# Fitting a helical minibinder to a nematode nuclear receptor

How can a small protein cover a greasy surface while satisfying the polar groups around it? That was the problem posed by this site on a nuclear receptor domain-containing protein from Caenorhabditis. Its helices presented aromatic and aliphatic side chains, bordered by glutamates and a proline-containing loop.

Target sequence: MMMLCNVEPPICRVCGDRASGRHYGVLSCDGCRGFFKRSIRRNLRYTCKEAKRCVIDVVRRNQCQSCRFQKCLAVSMNRHAVQHERLETPPRPTAPAIRTKKVKKIKLPETIDQSLLDPVTCLSTVIQWWSSLPPANTFPASDRRIIFSNCWHSLFLFHIICQSGSSLINDCTNEKLRSIHKSIKALNLNVVEQWAITVILIYRSEDGRLESKPEILATQIGAMQLLAENHAARIFQSGSNRSAQLLLVPLSIIQIPESEIRETFFKDQQDLDVICRMAVH

Starting binder, 92 residues: MSRKEIARELIDEAADLYERKKEEFAEKSEKSGGPALPVLGHLAIKFYPAFIGDKEEQKEFMKKYARQVREDFKDDPELVEFADKMLELLER

The two are predicted to dock like this:
């Protein structure tokens, strides 16, 4: 880290404006610094109204918040540095999201929200969720990095399966993923079941590099016990078979390797490893 | 009532809070970015063994988290009440 002497011109890596300094690990202008800070602290979600390839330069950077945020992530702006600025009192955000709700001048085509159809946006949601968890107070940072590197593709898959109205899997050519999607949708998972399955997908203890294996395993077993005890079936009519069906869900997802998720949804994404590393850092 | 039964009810209450408040939290995520309910559900499940077992380290972490949630959301009576229920269970 200290060996990387940067003598670059002071150009914002996001939009090309004059950089005011290095913010969140990246040379950036005050505009992109503020935009990234607000986006992280307020957990803001943006929708691209075009083809998700909008040009981000000084003139056009405010025209697509979705592509601007994706560019911030692509150039490795560090969300953890935003959260470590907790003593800084943010100004009350002027509500660009409120302004976007006042859609008086543009009649949008009636299409499905493109952010729900875009694999990178779905992955960004998973990464934002992961980053919003408190720092691992019971696990070292090295274990948290290993855990996420081993589970992100499973989390991504489960997230898009559970989305209402998502067509990413329905439109893909991978018949195995479509079959898994159909089977899981038929279970009509409630929110507790979704949370428990998510914990099972995350807390896998088989990686030999992990220092906290017994604690990780105990966490996973606890979620399995909750599912096995029919706890999540109180709202719906269910027989004794539901517990068994629920416990098979994480197995069907875990068996899908990262390479298959990359080939199916991220074949053309050149900066995927950079995006995933930002969630860990 | 057993600690296990109380813990299950607490998880169900977290789910009820999530279902009733999820539109409000989705809107706040666009404007304010509250950390509470998806994170709260994950932590409730993650620490379910602490509610039913004797791992003091997990209990102490969860108490500290519940106190932080209580302070961060002191203007929402339902979240304050939920945090107080978490603390009460962990102290048993």
């Amino acid at each position: 880290m200290m060996m990387l002497c940067n003598v670059e011109p002071p150009i914002c890596r996001v939009c090309g404006d004059r950089a005011s300094g290095r913010h969140y690990g990246v040379l950036s202008c005050d505009g992109c610094r503020g935009f990234f800070k607000r986006s992280i602290r307020r957990n803001l979600r943006y929708t691209c109204k075009e083809a998700k390839r909008c040009v981000i330069d000084v003139v056009r950077r405010n025209q697509c918040q979705s592509c601007r945020f994706q560019k911030c992530l692509a150039v490795s702006m560090n969300r953890h540095a935003v959260q470590h600025e907790r003593l800084e009192t943010p100004p009350r955000p002027t509500a660009p999201a409120i302004r976007t709700k006042k859609v008086k001048k543009i009649k949008l085509p009636e299409t499905i929200d493109q952010s729900l159809l875009d694999p990178v946006t779905c992955l960004s949601t998973v990464i934002q969720w992961w980053s919003s968890l408190p720092p691992a107070n019971t696990f070292p940072a090295s274990d948290r990095r290993i855990i996420f590197s081993n589970c992100w593709h499973s989390l991504f898959l489960f997230h898009i399966i559970c989305q209402s109205g998502s067509s990413l899997i329905n439109d893909c050519t991978n018949e195995k993923l479509r079959s898994i999607h159909k089977s899981i949708k038929a279970l009509n998972l409630n929110v507790v079941e979704q949370w428990a399955i998510t914990v099972i997908l995350i807390y896998r203890s088989e990686d030999g590099r992990l220092e906290s294996k017994p604690e990780i395993l105990a966490t996973q077993i606890g979620a399995m016990q909750l599912l096995a005890e029919n706890h999540a079936a109180r709202i719906f009519q269910s027989g004794s078979n539901r517990s068994a069906q629920l416990l098979l869900v994480p197995l069907s997802i875990i068996q899908i390797p990262e390479s298959e998720i990359r080939e199916t949804f991220f074949k053309d994404q050149q900066d995927l490893d950079v995006i995933c590393r930002m969630a860990v850092h | 009532m057993s600690r296990k039964e109380i813990a299950r009810e607490l998880i169900d209450e977290a789910a009820d809070l999530y279902e009733r408040k999820k539109e409000e939290f989705a809107e706040k995520s666009e404007k304010s970015g509250g950390p509470a309910l998806p994170v709260l559900g994950h932590l409730a499940i993650k620490f379910y063994p602490a509610f039913i077992g004797d791992k003091e380290e997990q209990k102490e972490f969860m108490k500290k988290y519940a106190r932080q949630v209580r302070e961060d959301f002191k203007d929402d009576p339902e979240l304050v009440e939920f945090a107080d229920k978490m603390l009460e269970l962990l102290e048993r």

All structures and binding outcomes here came from computation, and none was measured. Each step mutated the best design so far, called the reference. Mutations were always in the binder, and residues numbered above 92 always belong to the target.

## Helix 2 and the charged end of helix 1

Step 1 combined Pro38 to Ala with Lys55 to Ser, and was predicted to leave the binder better able to bind. Like the proline, Ala38 only grazed the target's Trp129, and loop position 55 made no lasting contact either way. The pose shifted, bringing the binder's Ala15 against Val191. Alanine suits a helix better than proline, but the contacts offered little explanation. This variant became the reference.

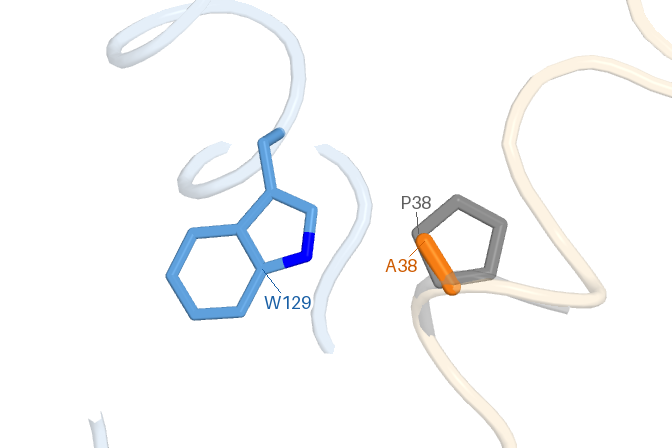
Pro38 to Ala beside Trp129, with the old side chain gray, the new one orange and target residues blue. Here and below, any dashes link polar atoms that lie close in one sampled model; a bond that most other predictions lack is treated as absent in the text.

With Lys4 to Tyr and Ser32 to Val, step 2 was expected to fall far short of the reference. Lys4 had formed a salt bridge with the target's Glu229, while Ser32 had no steady partner. The variant could not be placed reliably, so blaming the lost charge pair remained an inference.

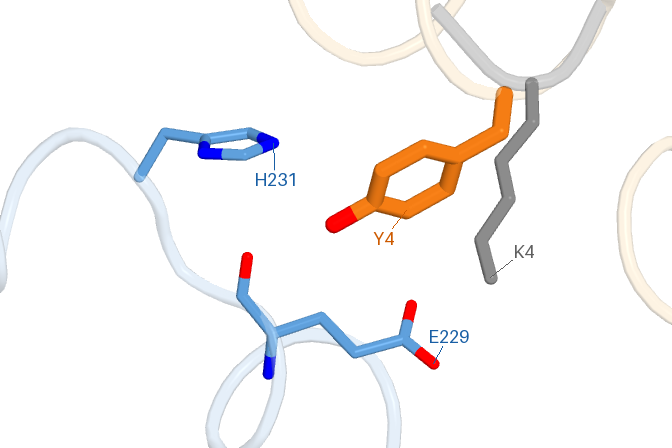
Lys4 to Tyr near Glu229 and His231, overlaid on the earlier design's pose.

Step 3, Arg8 to Tyr with Tyr18 to Trp, appeared to disfavor predicted binding. In helix 1, position 8 traded its salt bridge with the target's Glu229 for a hydrogen bond, adding packing against Leu226 and His231. Trp18 covered Val191 and Trp195, as the tyrosine had. Broader contact did not bring a better outcome.

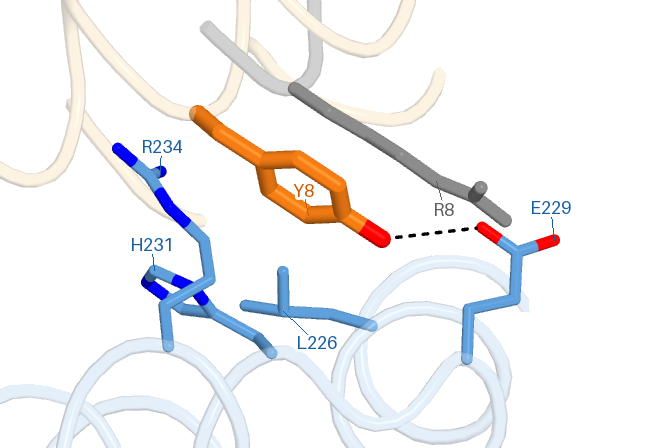
Arg8 to Tyr among the target's Leu226, Glu229, His231 and Arg234.

## Helix 3 and the flanks of the site

Step 4 introduced Pro49 to Gly and Phe61 to Tyr, and performed far better than the reference in the prediction. Phe61 had rested on the target's Asn137, whereas Tyr61 lay against Thr138 and Glu215, polar neighbors that plausibly suited its hydroxyl. Position 49, in helix 2, moved from brushing Ala218 to brushing Gly222.

As the binder resettled, its Ala38 met Trp129, Ala44 met Trp195 and Gln58 met Ala218, while its Ala15 and Glu19 lost packing around Val191. Removing the proline may have allowed this rearrangement, although neither mutation was tested alone. Both were carried forward in the new reference.

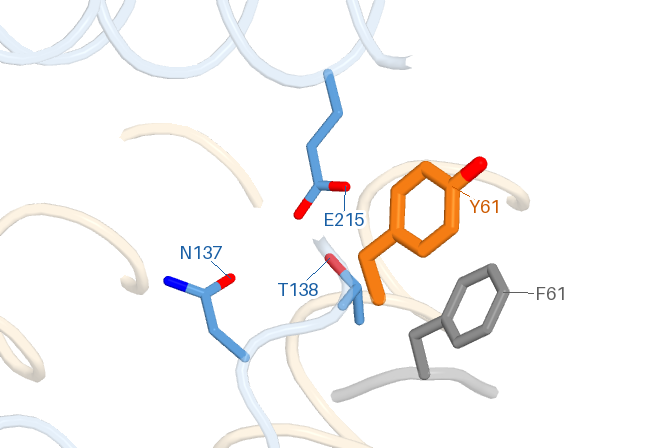
Phe61 to Tyr beside the target's Asn137, Thr138 and Glu215.

In step 5, Arg8 to Leu with Tyr18 to Trp was predicted to leave the binder about as able to bind. Arg8, now hydrogen-bonded to the target's His231, gave way to a leucine resting on Glu229. Trp18 kept Val191 and Trp195 and also reached the target's Met2, while the binder's Tyr65 left Asn137. The arginine's hydrogen bond seemed dispensable, but the reference stayed.

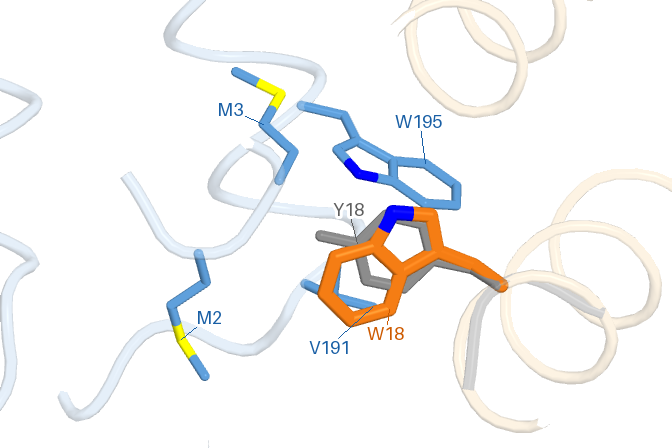
Tyr18 to Trp near the target's Met2, Met3, Val191 and Trp195.

## Helix 2 across the hydrophobic face

Carrying Glu30 to Asp and Tyr48 to Glu, step 6 was expected to underperform the reference badly. Loop position 30 made no steady contact before or after. Tyr48 had packed on the target's Leu226 and hydrogen-bonded to Glu229, and glutamate did neither. A carboxylate would cover leucine poorly and could repel Glu229. The binder's Val39, Ala44 and Gln58 also lost their packing.

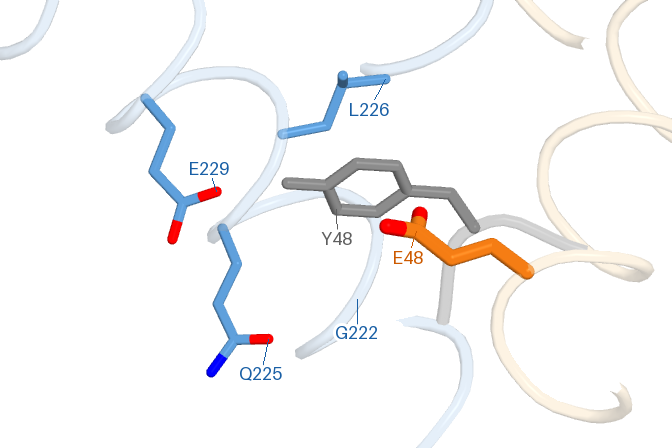
Tyr48 to Glu near the target's Gly222, Gln225, Leu226 and Glu229.

Step 7 paired Pro35 to Ile with Gly41 to Gln, which appeared strongly to disfavor modelled binding. Ile35 kept the contact with the target's Ser132, and Gln41 pressed on Trp195, which glycine had hardly reached. The binder's His42 and Lys46 gained packing, but Ile45 left Ala196 and Tyr65 left Pro134. The longer side chain at 41 may have wedged the helix out of place.

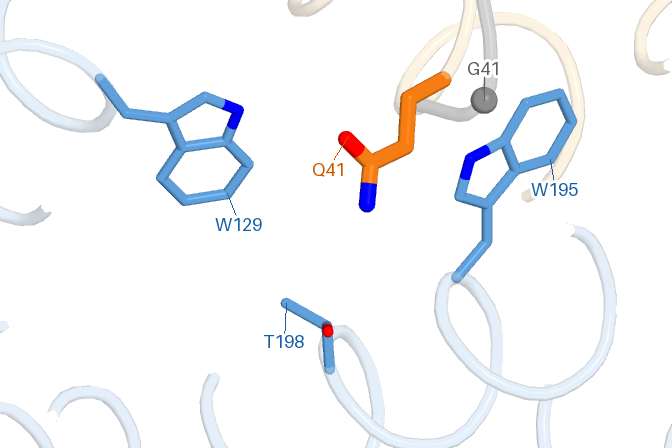
Gly41 to Gln beside the target's Trp129, Trp195 and Thr198.

The step 8 variant, Tyr48 to Trp with Tyr65 to Arg, performed far worse than the reference in the model. Trp48 spread over the target's Gly222, Gln225, Leu226 and Glu229 but lost the hydrogen bond. In helix 3, Arg65 abandoned Pro134 and Asn137 for Thr138, and the binder's Tyr61 lost Thr138. New contacts from its His42 and Lys46 apparently did not compensate.

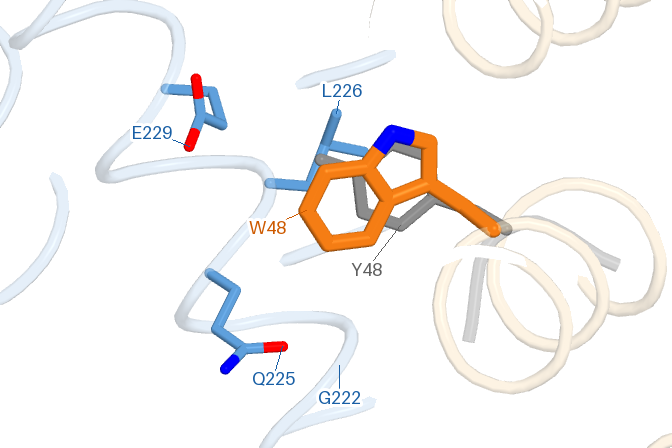
Tyr48 to Trp against the target's Gly222, Gln225, Leu226 and Glu229.

Step 9, Ala14 to Tyr with Tyr48 to Leu, was predicted to leave the binder much less able to bind. No dependable pose emerged. Ala14, in helix 1, had sat against the target's Trp195, where a ring might crowd, and Leu48 could not donate a hydrogen bond to Glu229. Every replacement of Tyr48 had given up that bond, suggesting it mattered, though each came with another mutation.

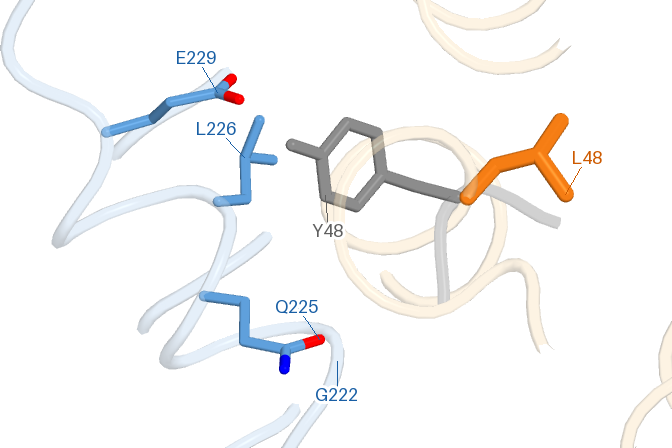
Tyr48 to Leu near Leu226 and Glu229, overlaid on the earlier design's pose.

## The Leu133 to Thr138 loop and its neighbors

With Arg8 to His and His42 to Phe, step 10 was expected to track the reference closely. His8 lost the bond to the target's His231 and only skimmed Leu226 and Glu229. Phe42 gave up histidine's hydrogen bond to Tyr203, but kept packing on it and Leu133 and added Trp129, Val199 and Ile202. Hydrophobic burial may have offset the missing bond. Nearby loop contacts reshuffled, and the reference was retained.

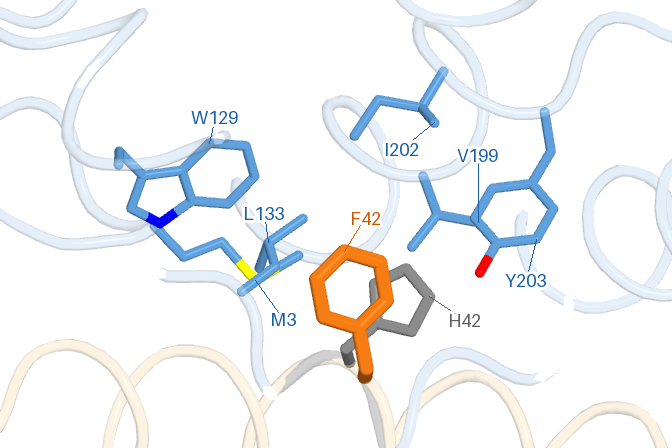
His42 to Phe among the target's Trp129, Leu133, Val199, Ile202 and Tyr203.

In step 11, Ile11 to Asn with Tyr65 to His appeared to disfavor predicted binding severely. Ile11 had packed on the target's Val192, and Tyr65 on Pro134 and Asn137. The variant had no trustworthy pose, so the cause was uncertain. An amide is a poor partner for valine, however, and histidine offers proline a smaller ring.

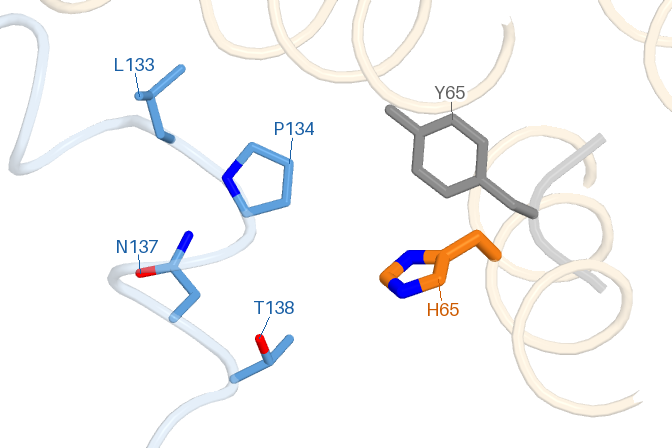
Tyr65 to His near the target's Leu133, Pro134, Asn137 and Thr138.

Step 12 made His42 to Arg and Tyr61 to Met, and its computed performance was far worse than the reference's. Arg42 kept Leu133 and the hydrogen bond to the target's Tyr203, but no longer packed on that tyrosine. Met61 retained Glu215 and lost Thr138. Read alongside Phe42, this suggested that a ring at 42 mattered more than the bond, although Met61 could also have been responsible.

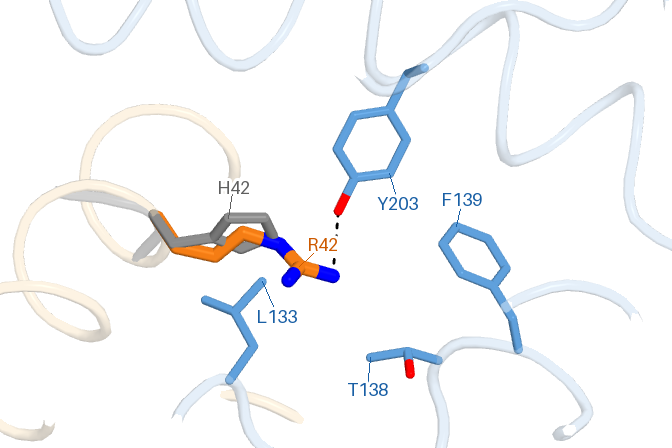
His42 to Arg beside the target's Leu133, Thr138, Phe139 and Tyr203.

Step 13, Tyr65 to Phe with Asp72 to Glu, was predicted to leave the binder less able to bind. Phe65 kept the target's Asn137 but slid from Pro134 to Ala136, and Glu72 lost aspartate's faint contact with Pro134 and Pro135. The binder's Gln68 gained a hydrogen bond to the Ala136 backbone. Even these conservative mutations seemed to loosen the hold on the prolines.

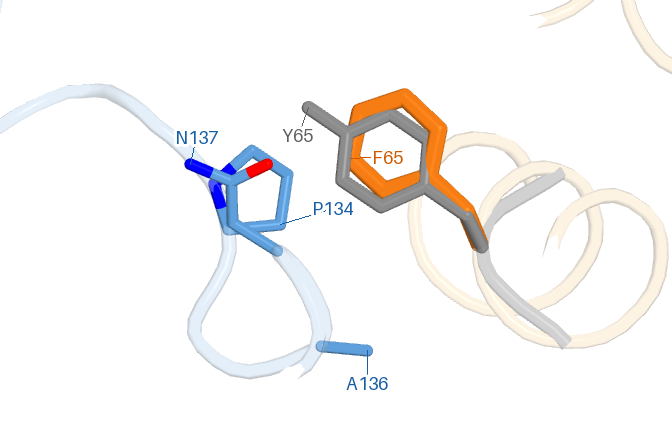
Tyr65 to Phe beside the target's Pro134, Ala136 and Asn137.

## Around the target's Trp195

With Ala15 to Phe and Glu30 to Gln, step 14 was expected to underperform the reference. Position 30 again had no steady partner. Phe15 packed on the target's Val191, Val192 and Trp195, which alanine had merely grazed. The binder's Ala14 and Ala44 lost Trp195, although His42 gained it, so the added bulk may have displaced existing packing.

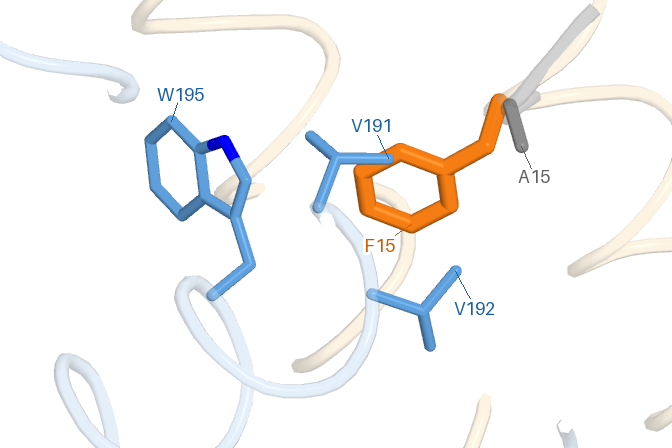
Ala15 to Phe against the target's Val191, Val192 and Trp195.

Step 15 joined Ala14 to Tyr with Ile45 to Leu, and appeared heavily to disfavor predicted binding. Tyr14 exchanged packing on the target's Trp195 for a hydrogen bond. Leu45, in helix 2, kept Trp195, Ala196 and Val199 but lost Ala223. The binder's Tyr18, Val39 and His42 also shed contacts. Both Tyr14 variants had fared very poorly, consistent with crowding, though leucine's different branching could have contributed here.

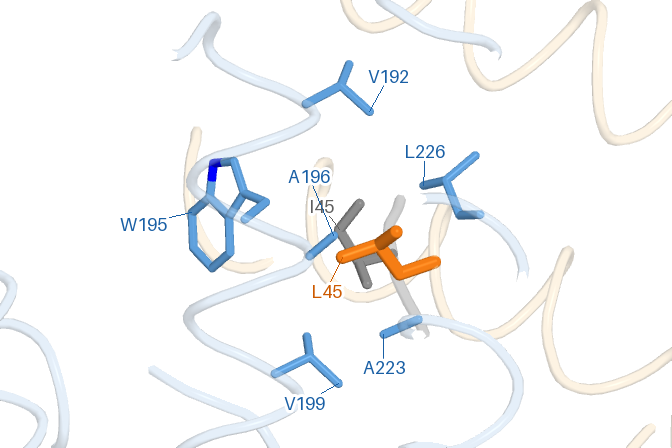
Ile45 to Leu among the target's Trp195, Ala196, Val199 and Ala223.

## What the site asked of a binder

The best design came from step 4 and carried Pro38 to Ala, Pro49 to Gly, Lys55 to Ser and Phe61 to Tyr. It was predicted to bind far better than the start, with a confidently modelled interface.

Final binder: MSRKEIARELIDEAADLYERKKEEFAEKSEKSGGPALAVLGHLAIKFYGAFIGDSEEQKEYMKKYARQVREDFKDDPELVEFADKMLELLER

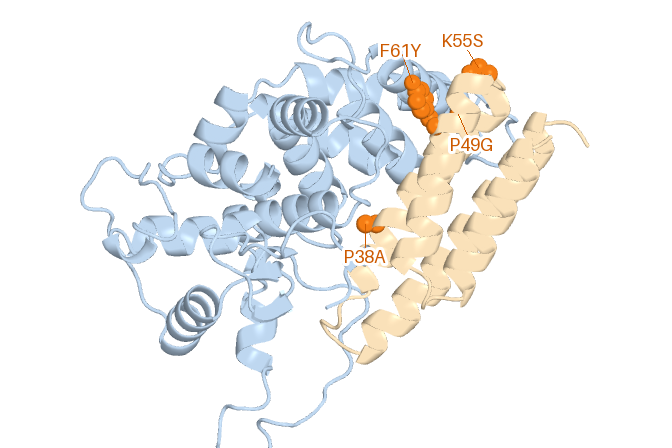
The final complex, with the target pale blue, the binder pale orange and side chains that differ from the start as orange spheres.

Because mutations came in pairs, preferences at single positions remained inferences. At the hydrophobic center, the predictions favored the binder's Ile45 against Trp195, Ala196, Val199 and Ala223, its Ile11 against Val192, and small residues at 14, 15 and 41 near Trp195. At binder position 42 they favored a ring, histidine or phenylalanine, against Leu133 and Tyr203.

At the polar borders, they favored binder tyrosines: Tyr48 bridging Leu226 and Glu229, Tyr61 on Thr138 and Glu215, and Tyr65 on Pro134 and Asn137. Lys4 supplied a complementary charge for Glu229, while binder positions 8 and 18 tolerated some change. The predictions argued against restoring the proline-containing pairs at 38 and 55 or 49 and 61, placing an acid beside Glu229, removing the border tyrosines, or crowding Trp195 with bulk.